# Minibinder substitutions against a polymerase beta nucleotidyltransferase domain

The target is a polymerase beta nucleotidyltransferase domain-containing protein from Syntrophomonas wolfei, and the binder is a helical miniprotein of 92 residues.

Target sequence: MSTGLSEDILIQAVRLLPEEVYPDIYNYLNTLAEQLELQMPTIEDIKTQFRPVLEKYNISKAYLFGSYARGDHTIKSDIDIQILPLEGQAYLSFDEEFKLTKELNNISKIKVSVVQDDLKERVQKRVMEERVLIYER

Starting binder sequence: SRYGMSERIVRRYLRRQARRFLRRGGIDPDEFVDIAVEMVMEPYLNGDEDELLEADYYYADDEDEEDEDSPEADELQDRAFAAFRARVAALQ

Modelled complex:
């Protein structure tokens, strides 16, 4: 948008208002958030939508992780996907991962991030604690 | 920057992607450059710094990573950045 509005500007505007209107502002924001929530896919929606793309690649499994796996996602949240190669196979190449990611983003209304399991140890541990299986070959 | 994003952020992102490319056995610089430029053009034109910065979260990238000895990553980063700037210049 070319309006130039930022979070800081909105905060400044709210601070100029009497506190007696703050409940009304809060309620309006909740209404908008509820309307946006209806636009977000469920895990079953993600499974159904992504399966035709995922099966085209040499992967054994795909997991949802992050906020969509935890259920605390917002309209701003990415859909985070971890993929595993076929047993005994190399990781998907840089090019193959890019193509898969692009195809998922072409069909998804929500930005999709794709990783493999060559992550930093601390990140991989967190992913394993929360991930949900969404595709298995 | 004419699109609201520092070229410094783009350059940093390209180095991270170069290191990922090499880590996974990538050897063809032209393959890297073509893909990497595709990855940065849309976020750059939209001013979406967050998209480029999110890569830091998943991998062990930090500001000092460009100081590590990796001439191959330096070469890939420089080539991709030059191609990126050429693409931007072609838009005006």
């Amino acid at each position: 948008m070319s309006t130039g509005l930022s979070e800081d500007i909105l905060i400044q505007a709210v601070r100029l208002l009497p506190e007696e209107v703050y409940p009304d502002i809060y309620n309006y924001l909740n209404t908008l958030a509820e309307q946006l929530e209806l636009q977000m896919p469920t895990i079953e929606d993600i499974k159904t939508q992504f399966r035709p793309v995922l099966e085209k690649y040499n992967i054994s499994k795909a997991y949802l992780f992050g906020s969509y796996a935890r259920g605390d996602h917002t309209i701003k949240s990415d859909i985070d996907i971890q993929i595993l190669p076929l047993e005994g196979q190399a990781y998907l190449s840089f090019d193959e991962e890019f193509k898969l990611t692009k195809e998922l983003n072409n069909i998804s209304k929500i930005k999709v991030s794709v990783v493999q399991d060559d992550l930093k140890e601390r990140v991989q541990k967190r992913v394993m604690e929360e991930r949900v299986l969404i595709y298995e070959r | 920057s004419r699109y609201g994003m520092s070229e410094r952020i783009v350059r940093r992102y390209l180095r991270r992607q170069a290191r990922r490319f090499l880590r996974r056995g990538g050897i063809d610089p032209d393959e890297f450059v073509d893909i990497a430029v595709e990855m940065v053009m849309e976020p750059y034109l939209n001013g979406d710094e967050d998209e480029l910065l999110e890569a830091d979260y998943y991998y062990a990238d930090d500001e000092d990573e460009e100081d590590e000895d990796s001439p191959e990553a330096d070469e890939l980063q420089d080539r991709a950045f030059a191609a990126f700037r050429a693409r931007v210049a072609a838009l005006q």

The site spans a target helix carrying F94, D95, E97 and F98, a nonpolar patch formed by target F65, V115, L119 and V123, and nearby charged residues, including D78, K111 and D118. None of these binders has been made or assayed, so all structures and outcomes are computed.

Each variant is built from and compared with the reference, the best design up to that point. Substitutions always refer to the binder, and target residues are marked as such.

## Helix 1 and the end of helix 3

The first variant combines R24N and Y58E. In helix 1, R24 forms salt bridges with target E97 and D118 and rests on Q116; in helix 3, Y58 covers the target's nonpolar patch. The pair is predicted to weaken binding greatly, and no reliable pose emerges. Burying a carboxylate in place of an aromatic ring is probably costly, though R24N may contribute.

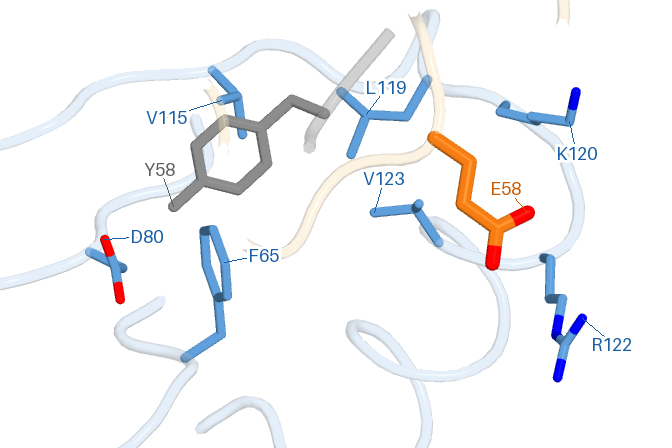
Y58E near target F65, V115, L119 and V123, with the old side chain gray, the new one orange and target residues blue. Throughout, dashed lines are the polar contacts of just the one model drawn; some don't hold up in repeat predictions, and the text doesn't count them.

Next come F21E, E31H, E38R and Y59F. F21 lies against target F94, E31 near the like-charged target D95, E38 on target F98 and Y59 on target L119. Predicted binding weakens sharply, leaving the complex uncertain. A charge beside target F94 is a plausible cause, but the substitutions cannot be separated.

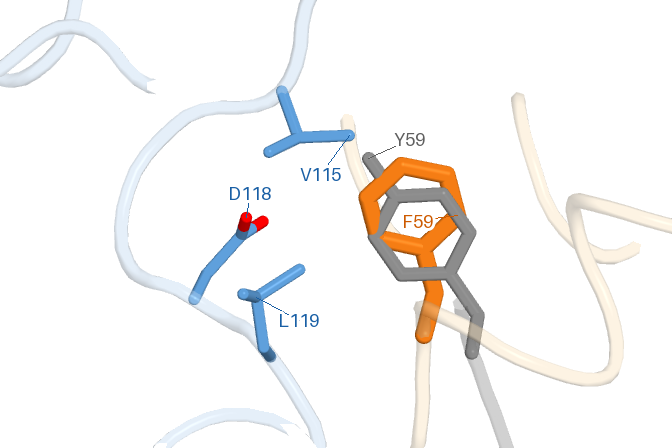
Y59F with target V115, D118 and L119.

F21L, R24K, Y58F and Y59R alter the contacts with target F94, the acidic pair E97 and D118, the nonpolar patch and L119, respectively. Together they are predicted to weaken binding severely, with no dependable pose. Although most are conservative, the lost ring, guanidinium or hydroxyl could each matter.

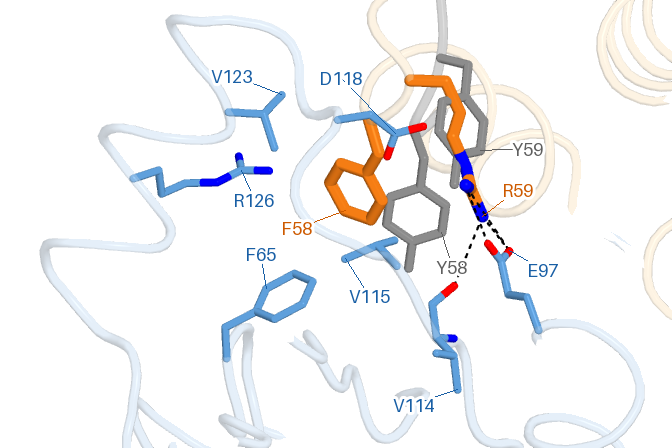
Y58F and Y59R among target F65, V115, D118 and V123.

R24K is then paired with Y57S, which shortens a helix 3 residue hydrogen-bonded to target R126. Modelled binding is much weaker, and the binder cannot be placed reliably. Serine probably cannot span the distance that tyrosine does, while lysine may bridge the target's acids less well than arginine.

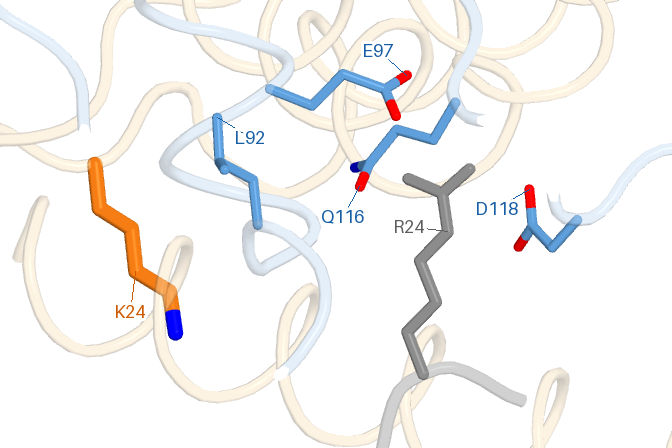
R24K beside target E97, Q116 and D118.

Another variant joins R24K to A60T, at a loop residue that only grazes target K120. This is predicted to weaken binding greatly, again without a credible pose. The recurrence casts suspicion on lysine at position 24, although a branched threonine could also disturb the loop.

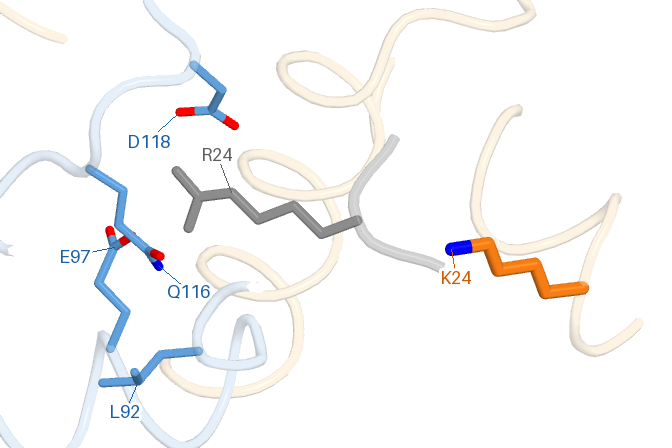
R24K with target L92, E97, Q116 and D118.

R20L and R24V replace both helix 1 arginines that pair with target E97. A large weakening of binding is predicted, and the pose is unresolved. Removing both charges may leave that glutamate without a partner.

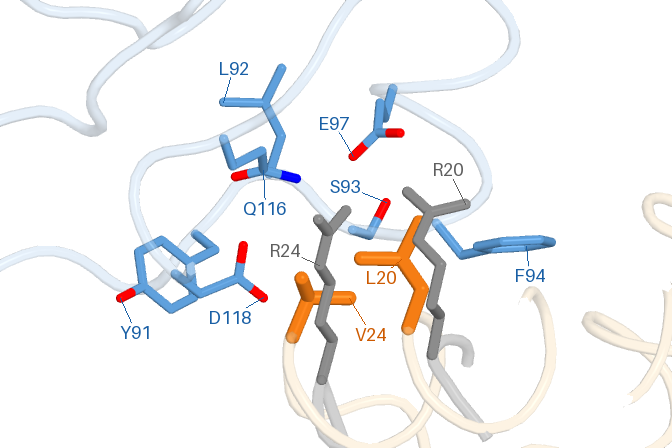
R20L and R24V near target F94, E97 and D118.

## The edge at target D78 and K111

I27R changes a loop residue with no lasting target contact, and E51R a helix 3 residue that brushes target K111. The variant is predicted to strengthen binding and becomes the reference. R51 forms a salt bridge with target D78 and lies along K111 despite their like charges, while binder E42 gains a salt bridge to that lysine. R27 stays clear of the target, so position 51 is the likelier source of the gain.

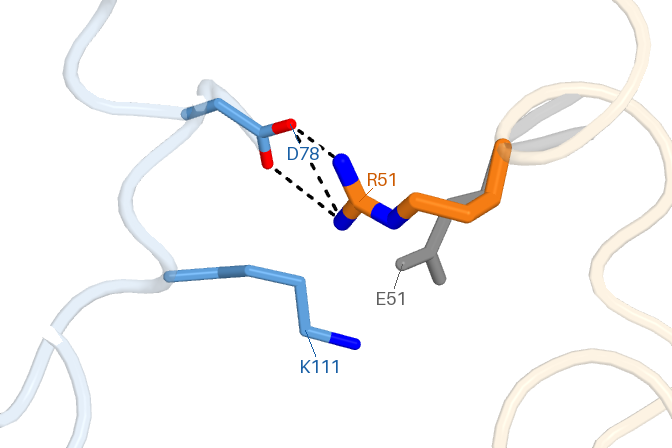
E51R beside target D78 and K111.

E42D and R51G change the residues now paired with target K111 and D78. Binding is predicted to weaken. D42 switches to target K102, G51 makes no stable contact, and Y57 and Y58 lose contacts with target K120 and L119. New packing of binder L45 on target F98 and K102 apparently does not compensate, and glycine may also loosen helix 3.

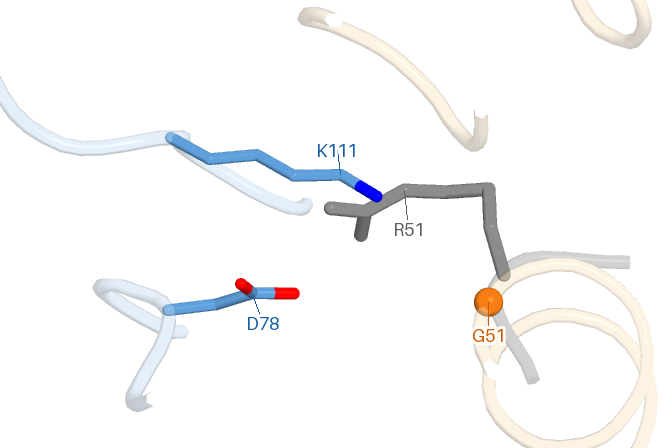
R51G with target D78 and K111.

## Around target F94, D118 and L119

F32L alters a helix 2 contact with target F94, and accompanies Y59L, whose tyrosine rests on target D118 and L119. The calculation predicts much weaker binding and yields no trustworthy pose. Leucine remains hydrophobic but may not reproduce the broad surface of either ring.

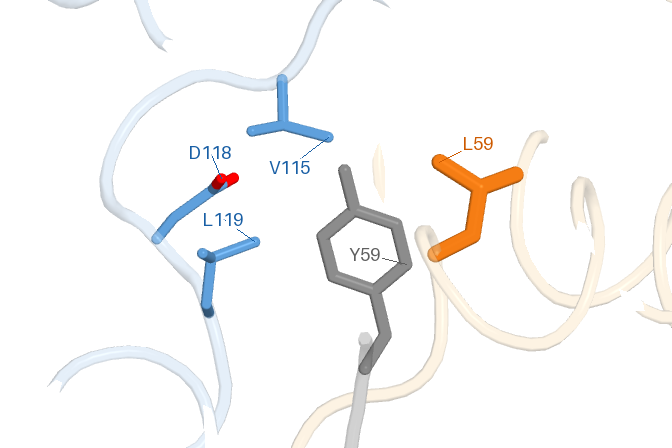
Y59L near target V115, D118 and L119.

R23K, at a helix 1 position without steady target contact, is combined with Y59H at the same loop tyrosine. The two are predicted to weaken binding. K23 remains free, H59 only skims target V115, D118 and L119, and Y58 loses its contact with target L119. The smaller, more polar ring probably supports this region less well.

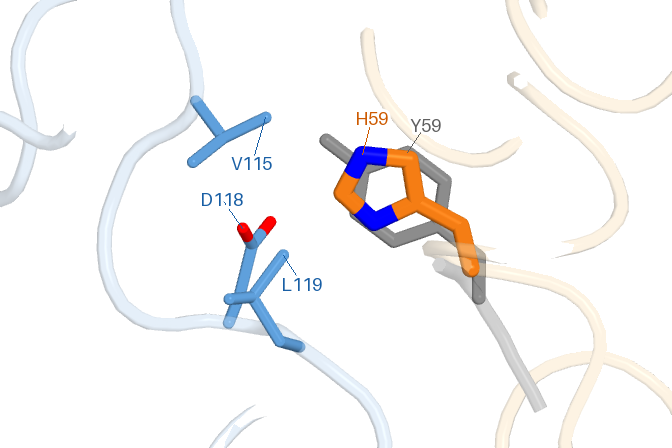
Y59H alongside target V115, D118 and L119.

The next variant carries F21I, R51Y, E54A and Y58R. F21 touches target F94, R51 pairs with target D78, E54 sits near that same acid, and Y58 covers the nonpolar patch while its backbone hydrogen-bonds to target K120. Predicted binding weakens drastically, with no reliable pose. Any relief of repulsion by E54A is presumably outweighed by the lost aromatic packing and salt bridge.

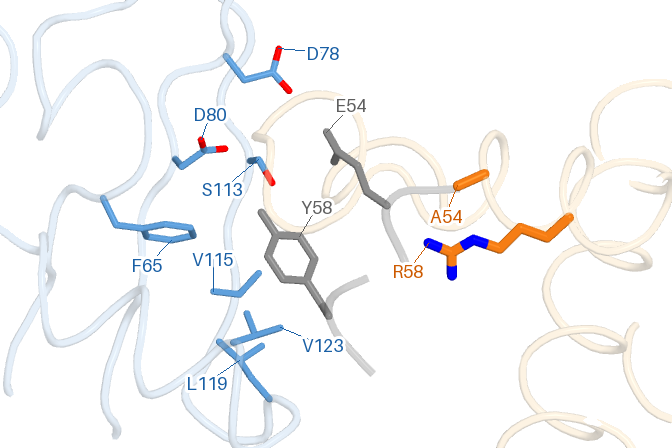
Y58R and E54A with target F65, D78, V115 and L119.

R24H replaces the arginine bridging target E97 and D118, together with Y59L at the contact with target D118 and L119. The combination is predicted to weaken binding. H24 hydrogen-bonds to target D117, L59 keeps only target D118, and binder R20 and A60 also engage that aspartate. The E42 and R51 salt bridges and the Y57 backbone bond disappear, suggesting a shifted binder. Because a pose survives here with Y59L, F32L probably contributed to the earlier, larger loss.

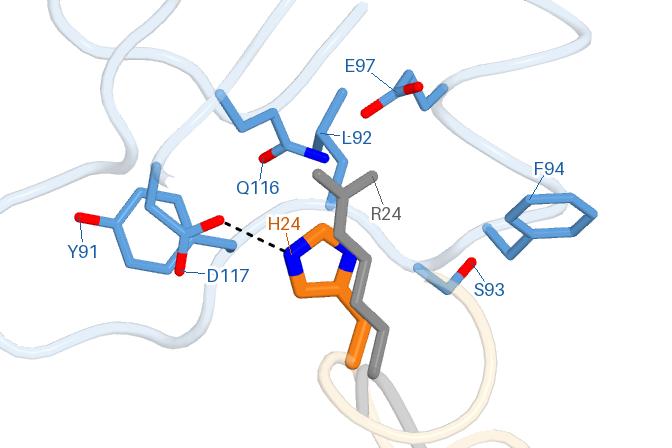
R24H near target E97, Q116 and D117.

R24M changes the same bridging arginine, while E31L removes the helix 2 acid beside target D95. This variant is predicted to strengthen binding, and both substitutions are carried forward. M24 packs against target S93 and F94, L31 rests on target D95, and R20 takes over the salt bridge to target D118. Position 24 thus needs no charge in this setting. Added packing and relieved repulsion may both help, but neither is isolated.

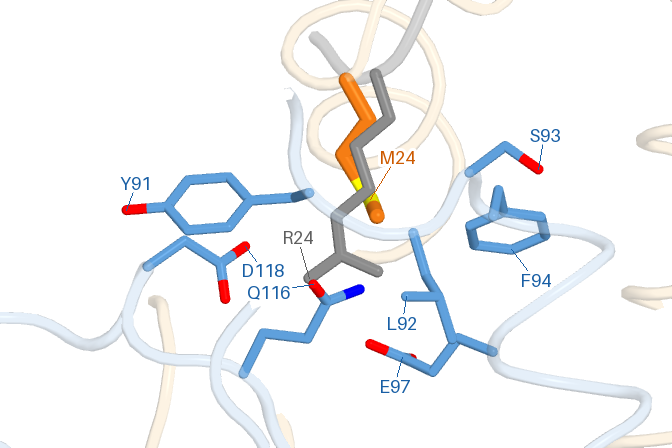
R24M among target S93, F94, E97 and D118.

F32N and R51D replace a ring on target F94 and the partner of target D78. They are predicted to weaken binding substantially. N32 scarcely reaches target F94, and D51 pairs with target K111 instead of D78. M24 moves from target S93 toward Y91, E38 loses a salt bridge to target K102, and Y57 its backbone bond to target K120. The new ion pair seems a poor exchange for these losses.

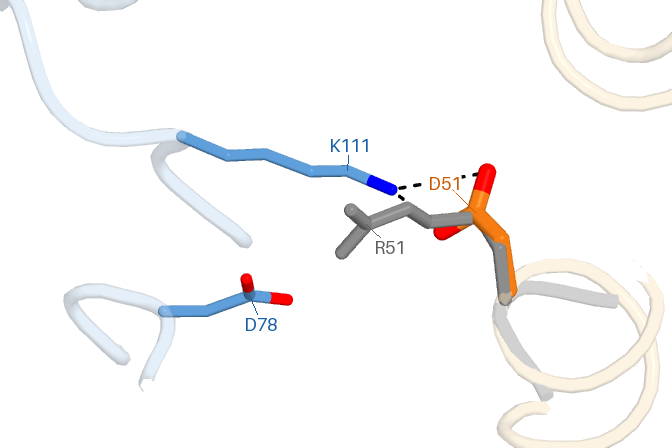
R51D between target D78 and K111.

R20I replaces the arginine now paired with target E97 and D118, and D62A a loop residue with no persistent target contact. Predicted binding is far weaker. I20 makes only a glancing contact with target F94, A62 makes none, and D56 loses a backbone hydrogen bond to target K120. The lost salt bridges are the likeliest explanation.

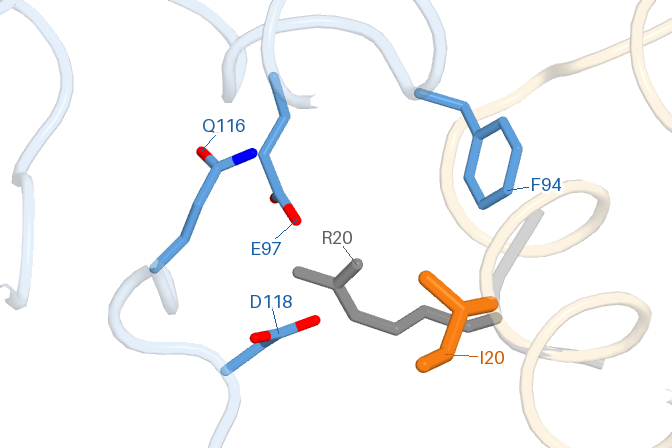
R20I with target F94, E97 and D118.

## Helix 1 and the surrounding surface

M5Y, R23L, N46R and P71E are introduced together. R23 lightly touches target D118, and the others have no steady target contact. The set is predicted to strengthen binding and becomes the reference. L23 packs against target Y91 and D118, R20 gains contact with target F94, and M24 with target Y91 and Q116. Closer seating of helix 1 may explain the gain, although the other substitutions, still away from the target, could act through the fold.

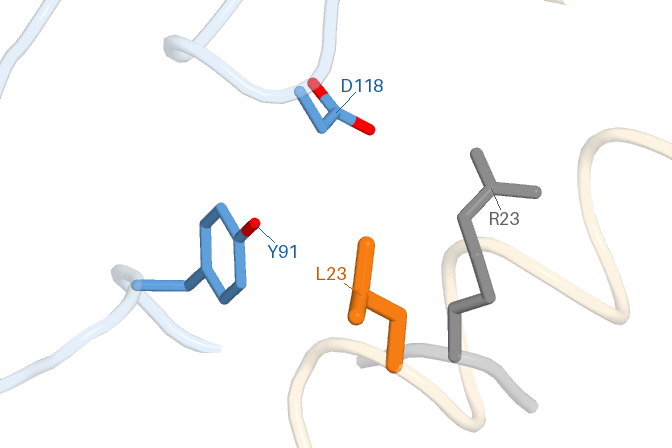
R23L beside target Y91 and D118.

Q17N, F21L and M39Q change residues that surround target F94, with M39 also touching target F98, and Y58F removes the hydroxyl at the nonpolar patch. A large weakening of binding is predicted, without a dependable pose. Shorter or more polar side chains probably enclose target F94 less well; the role of the hydroxyl remains unresolved.

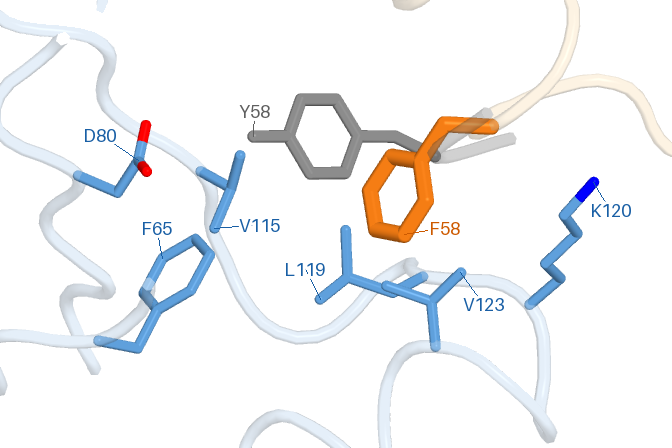
Y58F against target F65, V115, L119 and V123.

M24I alters the residue lying across target Y91, S93, F94 and Q116, and E54R reverses the charge next to target D78. The result is predicted to weaken binding. R54 gains salt bridges to target D78 and D80, but I24 retains only target Y91 and F94. R20, L23 and E38 lose contacts with target F94, Y91 and K102, respectively. The shorter, branched isoleucine may fit poorly enough to mask any benefit of R54.

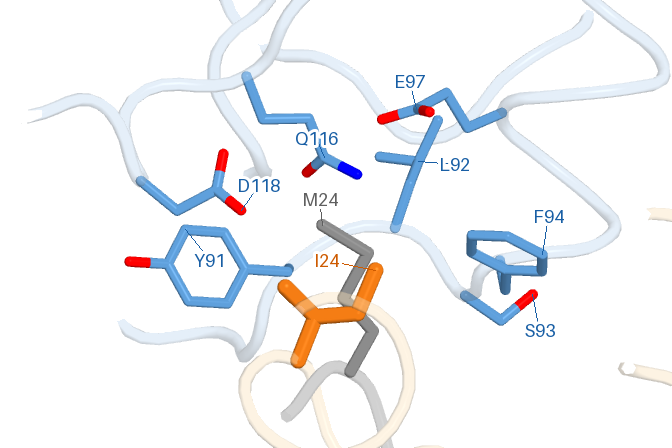
M24I near target Y91, S93, F94 and Q116.

R20H, M39R, R51H and Y59R change the partners of target E97 and D118, F94 and F98, D78, and D118 and L119, respectively. They are predicted to weaken binding greatly. H20 offers hydrogen bonds in place of salt bridges, H51 touches only target K111, and R59 just grazes target K120. R39 keeps its packing and pairs with target E97, but Q17, D56 and Y58 each lose a contact. These scattered losses probably outweigh the new ion pair.

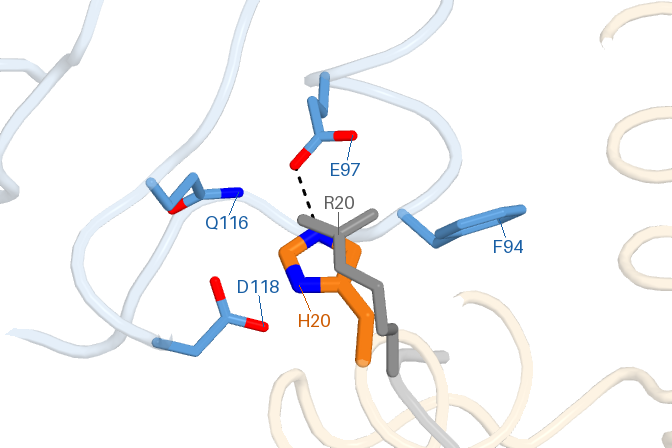
R20H with target F94, E97 and D118.

## The complete interface

The best design carries M5Y, R23L, R24M, I27R, E31L, N46R, E51R and P71E. It is predicted to bind far more strongly than the starting design, with a confidently modelled interface.

Final binder sequence: SRYGYSERIVRRYLRRQARRFLLMGGRDPDLFVDIAVEMVMEPYLRGDEDRLLEADYYYADDEDEEDEDSEEADELQDRAFAAFRARVAALQ

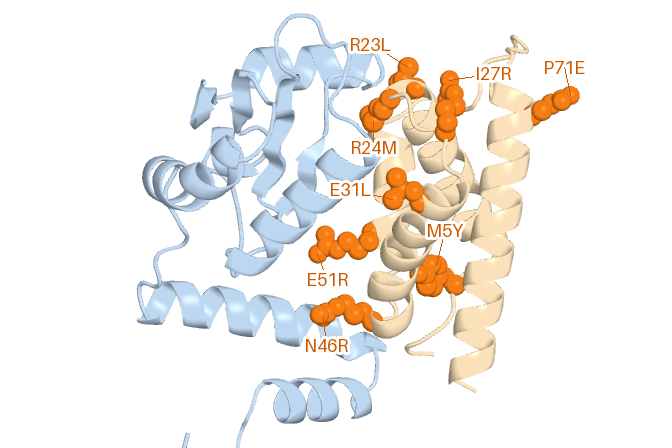
The final complex, with the target pale blue, the binder pale orange and side chains that differ from the start as orange spheres.

The predictions favor a largely hydrophobic enclosure of target F94 and F98, built from binder F21 and F32, together with Q17, I35 and M39. At its rim they favor leucine at 23, flexible methionine at 24 and an uncharged leucine at 31 beside target D95. A second anchor is Y58 on the nonpolar patch, supported by Y59 and by backbone hydrogen bonds from positions 56 to 58 to target K120. Long cationic side chains suit the flanking acids, with R20 reaching target E97 and D118 and R51 reaching target D78, while E38 pairs with target K102.

The predictions disfavor shrinking the aromatic residues, placing charge at 21 or 58, and replacing R20 or R51. Even conservative exchanges appear risky, and a new salt bridge does not rescue variants that lose packing. Because every variant combines substitutions, these preferences for individual positions remain inferences.